# A minibinder at the sheet edge of RuvC

The binder covers an exposed strand of RuvC, the crossover junction endodeoxyribonuclease of Ferrimicrobium, along with a neighboring helix and loop. The structures here are computed, so every effect on binding is a prediction rather than a measurement.

The target: MTVVLGVDPGLKRVGYSVLEQTNSGIGLRCAGLIATDPTVPLGERLADIFGSVDDIIREYRPSQLVLERILFAKNVTSALLVAQAVGVIKLAGARHGLEASEIGANQVKLALSGDGHASKAQMKKMVVLLLGLHRAPEPADVSDAIAIAYAHLSGDWSRS

The starting binder, 68 residues long: MKFILLEKSIEEDGTIVYRLISEDGNATGTAYLYPDGDVLAIKISRGHGLMSEYIYMKESELEELLSQ

Co-folded model of the target and the binder:
């Protein structure tokens, strides 16, 4: 049995998911959103992300951590802020002996839908279908985090 | 963490809906028990930041979370 923590990184909103793989297939244990307050100093927001991820790891005891690789963006300031959040998430993992893998957005889309350029709506539908969910998760950050973990478990994208 | 049952209702499709609050009052939840025995719990809590969680379990696991 393999338990994976998947993370859609961000500063204001961090999506996460915990999936398990058994002989019978891939199941969703939980998924959620960590929201930080943009009116407080950056260090406090980063501490909130660290503490939330640390709590998730303590509760669900994943054996693997996978994050979506951040893309180089036109807005350098936004990319640098998200990179700091990524660093904090990786630090939380490292404190529990988890080395983070990264997966590209197109790799995730290809793994779930067969189309590396699938829309967010298509990805949400695939998450619901593949995991047999009764309700679609909201917001999209949550379904994205589910897709990240699912893609990691279903392919050989991970590099140890 | 244990939850206190505030309200129970039944949807037209047979889904049982539980409205819940944590014993310390800092988290609220809604649990949907579907006819097939699947449970989705949606929990909102304030810890290090604001967290909203979709928790997937079976009926027997939900019973373990409910207190008194």

Each mutant swaps residues in the baseline, the best binder so far, and is compared with it.

## The paired strands and their flanks

Would I regret ordering p.Asp36Pro+p.Glu53Arg, given that binder Asp36 hydrogen-bonds to target His134, and binder Glu53 to target Tyr16? Probably: predicted binding is far worse. No reliable bound arrangement emerges. Arginine might seem a good partner for nearby target Glu59, but its effect cannot be separated from the proline's.

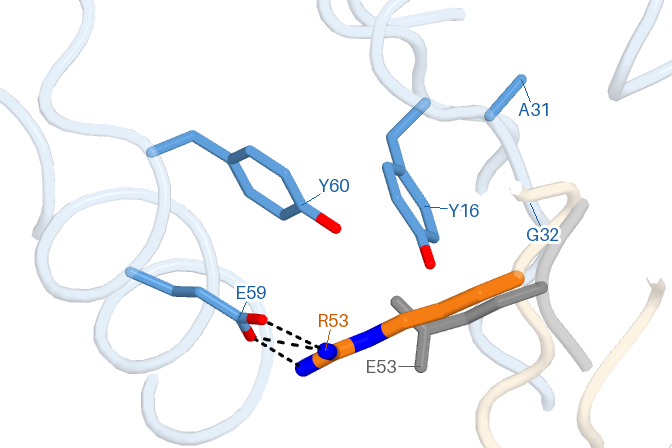
The p.Glu53Arg swap, old side chain gray and new orange, with target Tyr16, Glu59 and Tyr60 in blue. Each close-up shows one of several predicted models, with close polar atoms joined by dashes; the text counts only contacts that most of the models share.

Binder Tyr54 pairs its backbone with target Ala31, rests on Pro137 and hydrogen-bonds to the Glu138 backbone. Should I expect p.Tyr54Lys to boost binding? No, expect a steep decline. The mutant finds no convincing position, perhaps because a flexible, charged chain cannot replace a ring against proline.

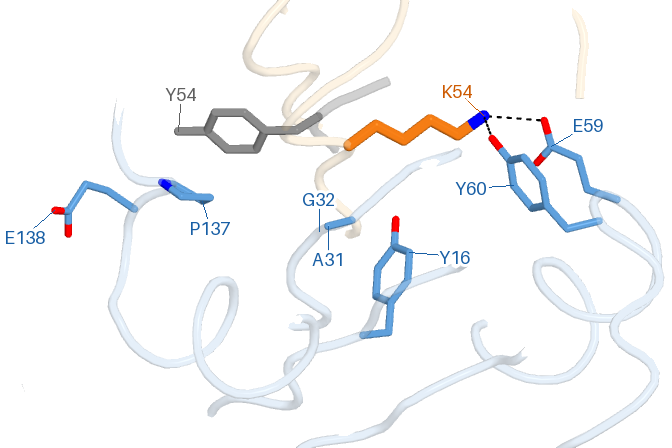
The p.Tyr54Lys swap near target Ala31, Pro137 and Glu138.

Is p.Tyr34Asp+p.Met51Ile stronger or weaker than the baseline, where binder Tyr34 touches target His134 and Arg135, and binder Met51 touches target Tyr16, Ile34 and Ile56? Neither; it is predicted to be about on par. The aspartate makes no lasting contact, and the isoleucine meets target Tyr16 and Ser52. Gains elsewhere, including a salt bridge from binder Asp13 to target Arg135, may offset the losses. Neither swap is kept.

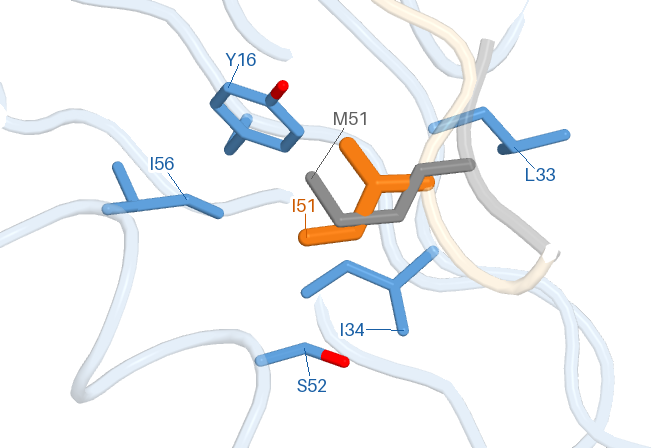
The p.Met51Ile swap among target Tyr16, Ile34, Ser52 and Ile56.

Does p.Leu50Asn, at a residue whose backbone pairs with target Ala35, make a better binder? No, predicted binding is about the same, and leucine stays. Asparagine makes the same backbone bond, which suggests the side chain matters little.

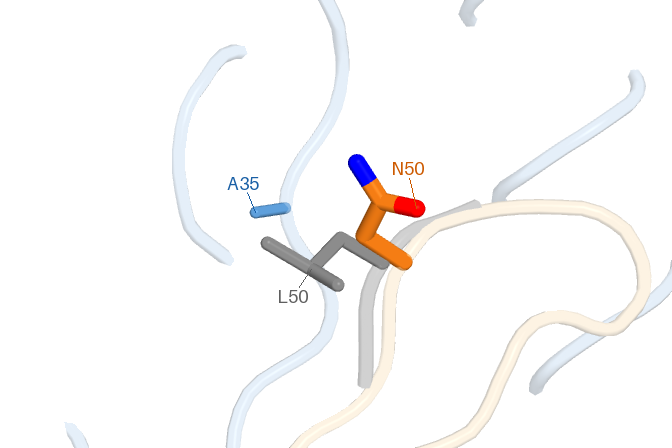
The p.Leu50Asn swap beside target Ala35.

Binder Glu11 forms a salt bridge with target Arg135, while binder Tyr56 lies against target Leu28, Arg29, Cys30 and Leu133. Is p.Glu11Trp+p.Tyr56Val an order I'd regret? Probably, as modeled binding falls sharply. No trustworthy complex forms. The lost charge pair, valine's smaller surface or both could be responsible.

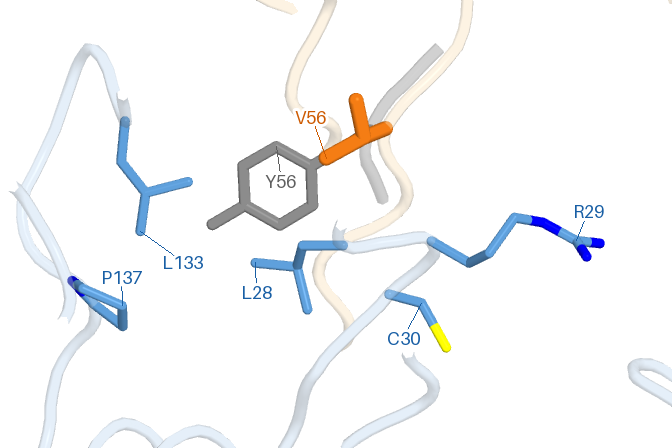
The p.Tyr56Val swap, overlaid on the earlier design's pose, near target Leu28, Arg29, Cys30 and Leu133.

## The target's His134 loop

Should I expect a boost from p.Leu40Glu, which replaces a leucine leaning on target Arg135? Yes, a boost is predicted, and this becomes the baseline. Glutamate hydrogen-bonds to the backbone of target His134 and Arg135 and rests against His134. A carboxylate can accept bonds from backbone amides, which likely suits this loop better than a hydrocarbon does.

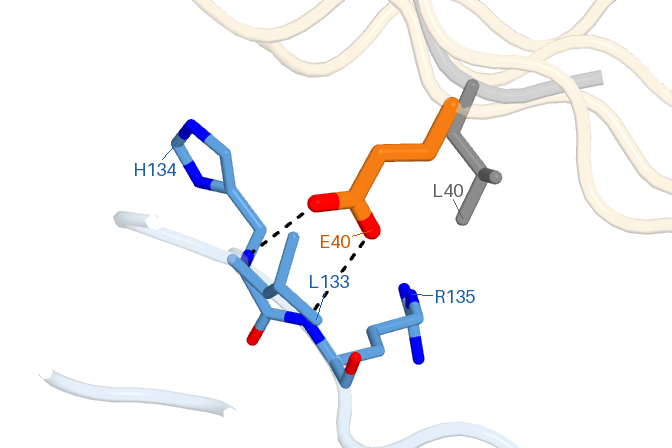
The p.Leu40Glu swap beside target Leu133, His134 and Arg135.

Is p.Glu40Trp, which replaces that backbone-binding glutamate, stronger or weaker than the baseline? Much weaker, by prediction. Tryptophan makes no stable contact, and binder Tyr32, Tyr34 and Asp38 each lose an interaction with the target loop. Its bulk may unsettle the whole cluster.

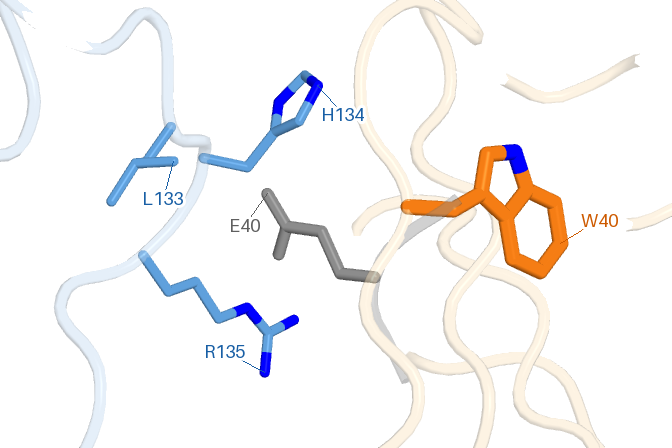
The p.Glu40Trp swap beside target Leu133, His134 and Arg135.

## Across the site, from helix to loop

Binder Gly49 sits in a loop and just grazes target Ala35, Asp48 and Ser52. Does p.Gly49Ala improve the binder? Yes, in the model it does, and it joins the baseline. Alanine also brushes target Ile34, and binder Glu53 now meets target Tyr60. These light contacts explain little, though the methyl group may fill a small gap or steady the loop.

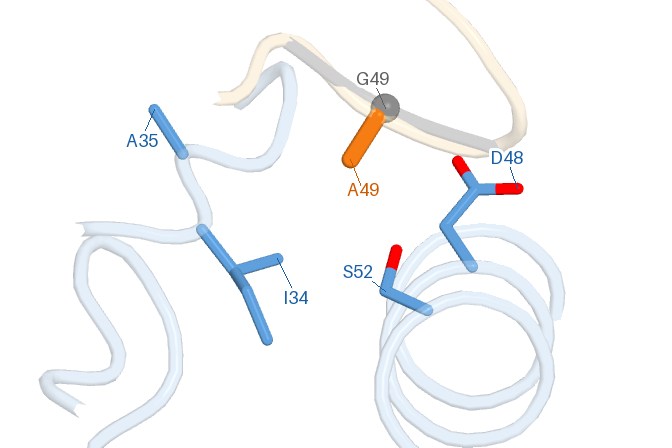
The p.Gly49Ala swap near target Ile34, Ala35, Asp48 and Ser52.

Binder His48 touches Asp48 and Gly51 on the target helix and hydrogen-bonds to its Asp55, while binder Met51 lies against target Tyr16, Ile34 and Ile56. Would I regret p.His48Leu+p.Met51Trp? Probably; predicted binding gets worse. Leucine keeps only the Asp48 contact. Tryptophan hydrogen-bonds to target Tyr16 and spreads along the helix but leaves Ile34. Either the lost histidine bond or the added bulk could be the cost.

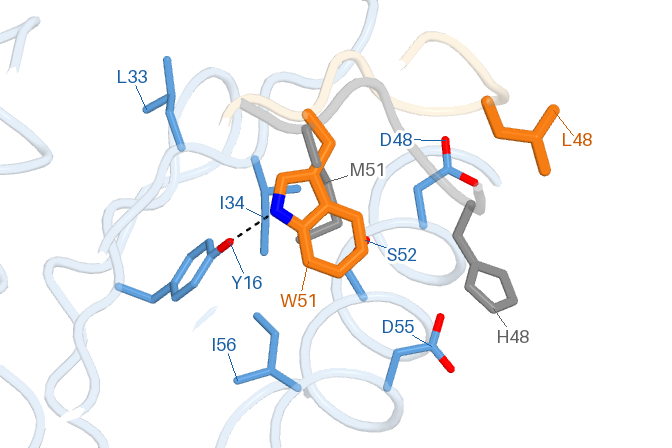
The p.His48Leu+p.Met51Trp swaps with target Tyr16, Ile34, Asp48 and Asp55.

Binder Tyr34 rests on target His134 and hydrogen-bonds to Arg135. Should I expect p.Tyr34Asp alone to help? No, expect a large decline. Aspartate holds neither partner, and binder Asp36 and Asp38 lose contacts with target His134. The ring probably supports this cluster. The same swap was tolerated alongside p.Met51Ile on the starting binder, so its cost seems to depend on context.

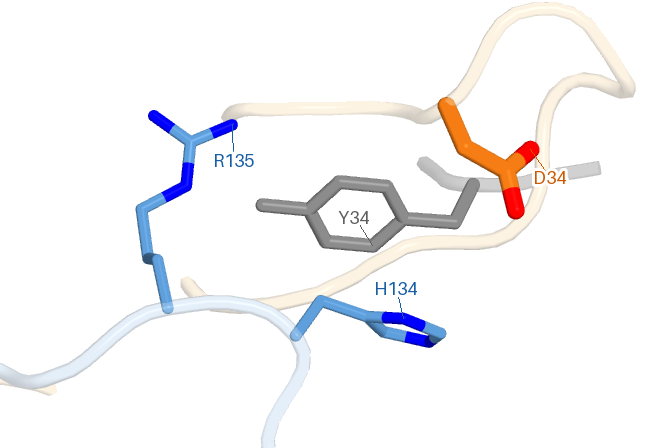
The p.Tyr34Asp swap near target His134 and Arg135.

Binder Tyr54 contacts target Ala31, Pro137 and Glu138, and binder Tyr56 covers target Leu28, Cys30 and Leu133 while pairing with the Arg29 backbone. Is p.Tyr54Phe+p.Tyr56Gln stronger or weaker than the baseline? Weaker, as modeled. Phenylalanine adds contacts with target Leu28 and Leu133 but has no hydroxyl to bond with Glu138, and glutamine lets go of Cys30 and Arg29. Either swap's losses may account for the decline.

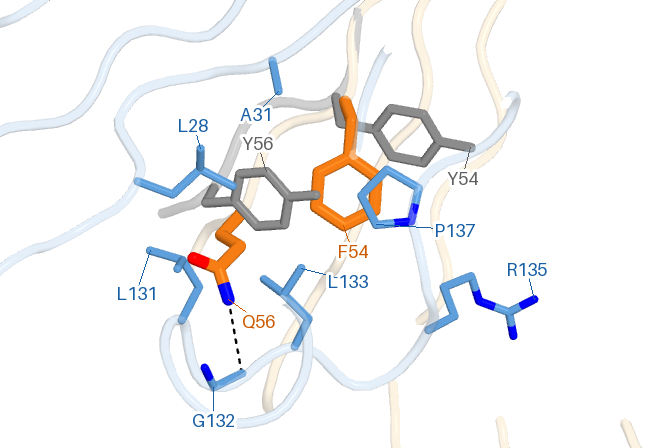
The p.Tyr54Phe+p.Tyr56Gln swaps with target Leu28, Ala31, Leu133 and Pro137.

Binder Glu53 now hydrogen-bonds to target Tyr16 and Tyr60 and touches Cys30, close to the like charge of target Glu59. Does p.Glu53Leu make a better binder? No, a far worse one is predicted. It has no dependable placement on the target. The bonds to the tyrosines probably outweigh any repulsion, and leucine cannot make them.

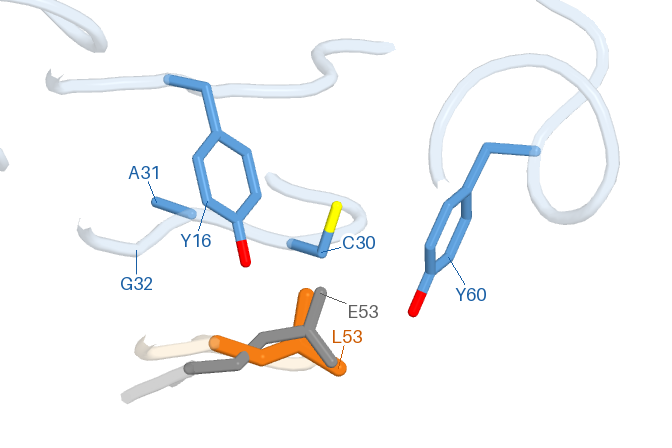
The p.Glu53Leu swap among target Tyr16, Cys30 and Tyr60.

Would I regret ordering p.Tyr34Glu, which puts a longer acid in place of the tyrosine touching target His134 and Arg135? Probably; computed binding is far worse. The model cannot place this mutant with confidence. A negative charge near arginine appears to be a poor substitute for the ring and its hydroxyl.

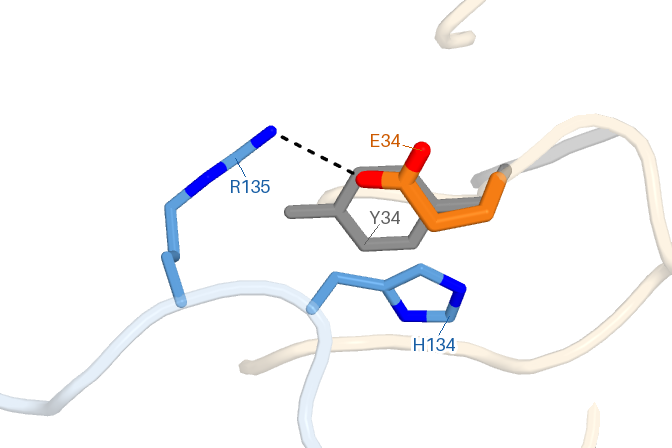
The p.Tyr34Glu swap near target His134 and Arg135.

## The target helix and adjoining strand

Should I expect a boost from p.Ala49Leu, where alanine only skims target Ile34, Ala35, Asp48 and Ser52? No, expect a decline. Leucine presses on target Ile34, Thr36 and Asp48, but binder His48 loses its hold on the helix. The larger side chain likely displaces its neighbor.

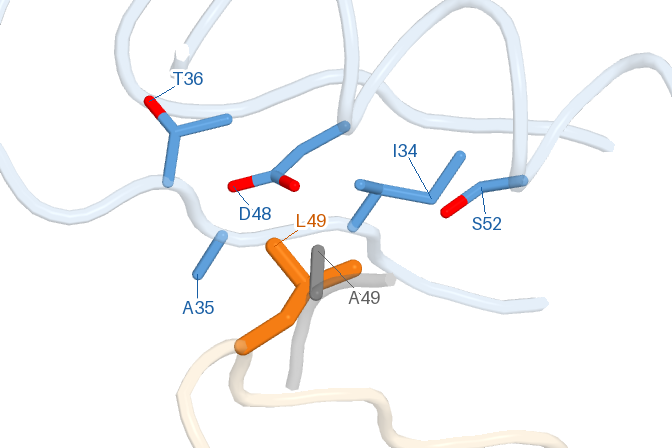
The p.Ala49Leu swap near target Ile34, Thr36 and Asp48.

Is p.His48Tyr stronger or weaker than the baseline, whose histidine touches target Asp48 and Gly51 and hydrogen-bonds to Asp55? Neither: the predictions are about level, and histidine stays. Tyrosine lies against the same residues without the hydrogen bond, so its broader ring may make up the difference.

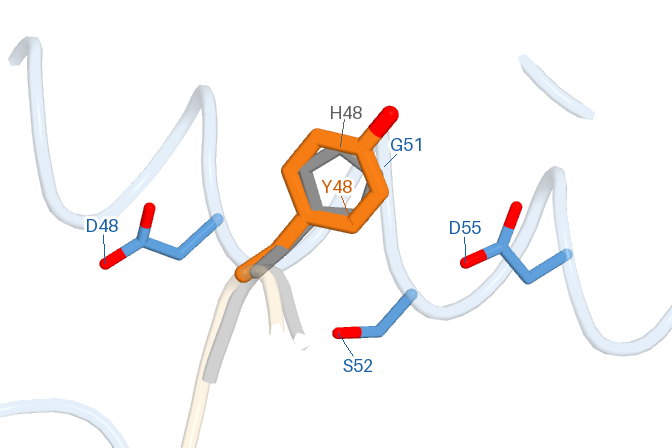
The p.His48Tyr swap against target Asp48, Gly51 and Asp55.

Binder Met51 contacts target Tyr16, Ile34 and Ile56, and binder Ser52 pairs with the backbone of target Leu33. Does p.Met51Ile+p.Ser52Thr make a better binder? Yes, by prediction, and both swaps enter the baseline. Isoleucine keeps target Tyr16 and Ile34, threonine keeps the backbone bond, and binder Tyr54 now nestles against target Ala31. Both new residues are beta-branched and may stabilize the strand, though neither can be credited alone.

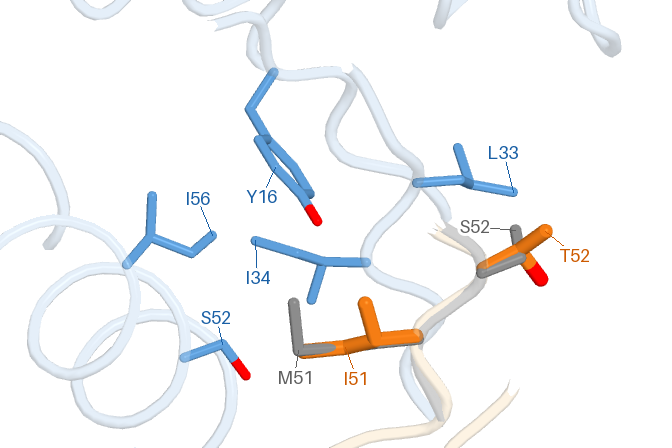
The p.Met51Ile+p.Ser52Thr swaps with target Tyr16, Leu33 and Ile34.

## The flanks and outer surface

Binder Tyr34 holds target His134 and Arg135, while binder Ala49 lightly touches the target's strand and helix. Is p.Tyr34Ser+p.Ala49Gly something I'd regret? Probably; predicted binding drops steeply. Neither new residue keeps a steady contact, and binder Tyr32, Asp36 and His48 lose interactions too. Both swaps plausibly contribute, given the earlier mutants at these positions.

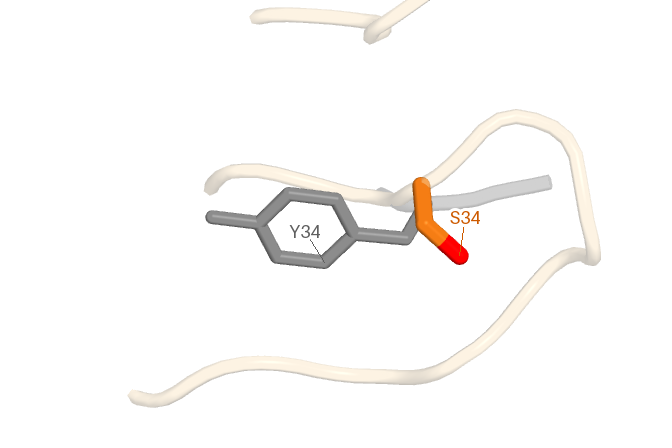
The p.Tyr34Ser swap, with the old binder overlaid on the new pose and no target residue close enough to draw.

Should I expect p.Ile10Lys, at a first-strand residue with no lasting target contact, to boost binding? No, expect little change, and isoleucine stays. Lysine also makes no steady contact, which probably explains the indifference.

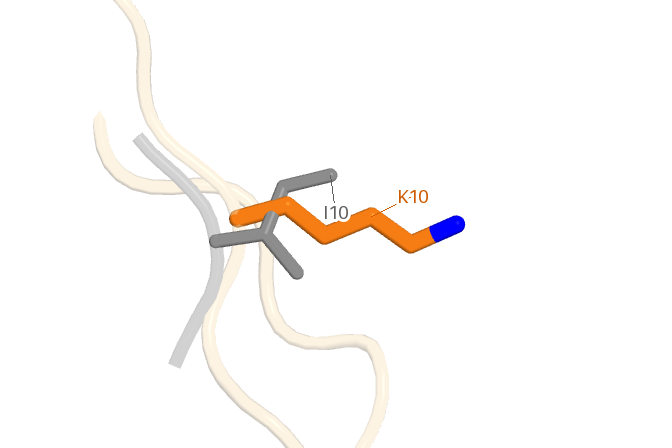
The p.Ile10Lys swap, with no target residue close enough to draw.

## The whole interface

The best design carries p.Leu40Glu+p.Gly49Ala+p.Met51Ile+p.Ser52Thr and is predicted to bind far better than the start.

Its sequence: MKFILLEKSIEEDGTIVYRLISEDGNATGTAYLYPDGDVEAIKISRGHALITEYIYMKESELEELLSQ

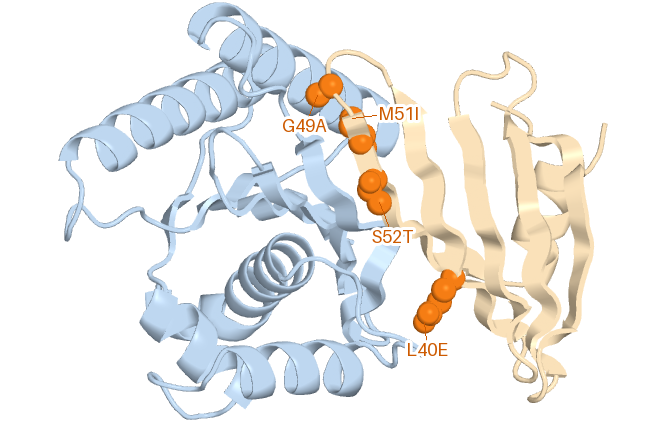
The final complex, target pale blue and binder pale orange, with side chains that differ from the start as orange spheres.

The predictions favor a binder strand whose positions 50, 52, 54 and 56 pair with the backbone of target Ala35, Leu33, Ala31 and Arg29. Along it, they favor Ile51 and Thr52 together, Glu53 to bond with the target's Tyr16 and Tyr60, and tyrosines at 54 and 56. Against target His134 and Arg135, they favor binder Tyr34 and Glu40, accompanied by Glu11, Tyr32, Asp36 and Asp38. By the helix, they favor histidine or tyrosine at binder position 48 and a small alanine at 49.

Binder positions 10 and 50 tolerate the polar swaps tried. The predictions argue against tryptophan at 40, leucine at 49 or 53, and giving up the ring at 34 or 54.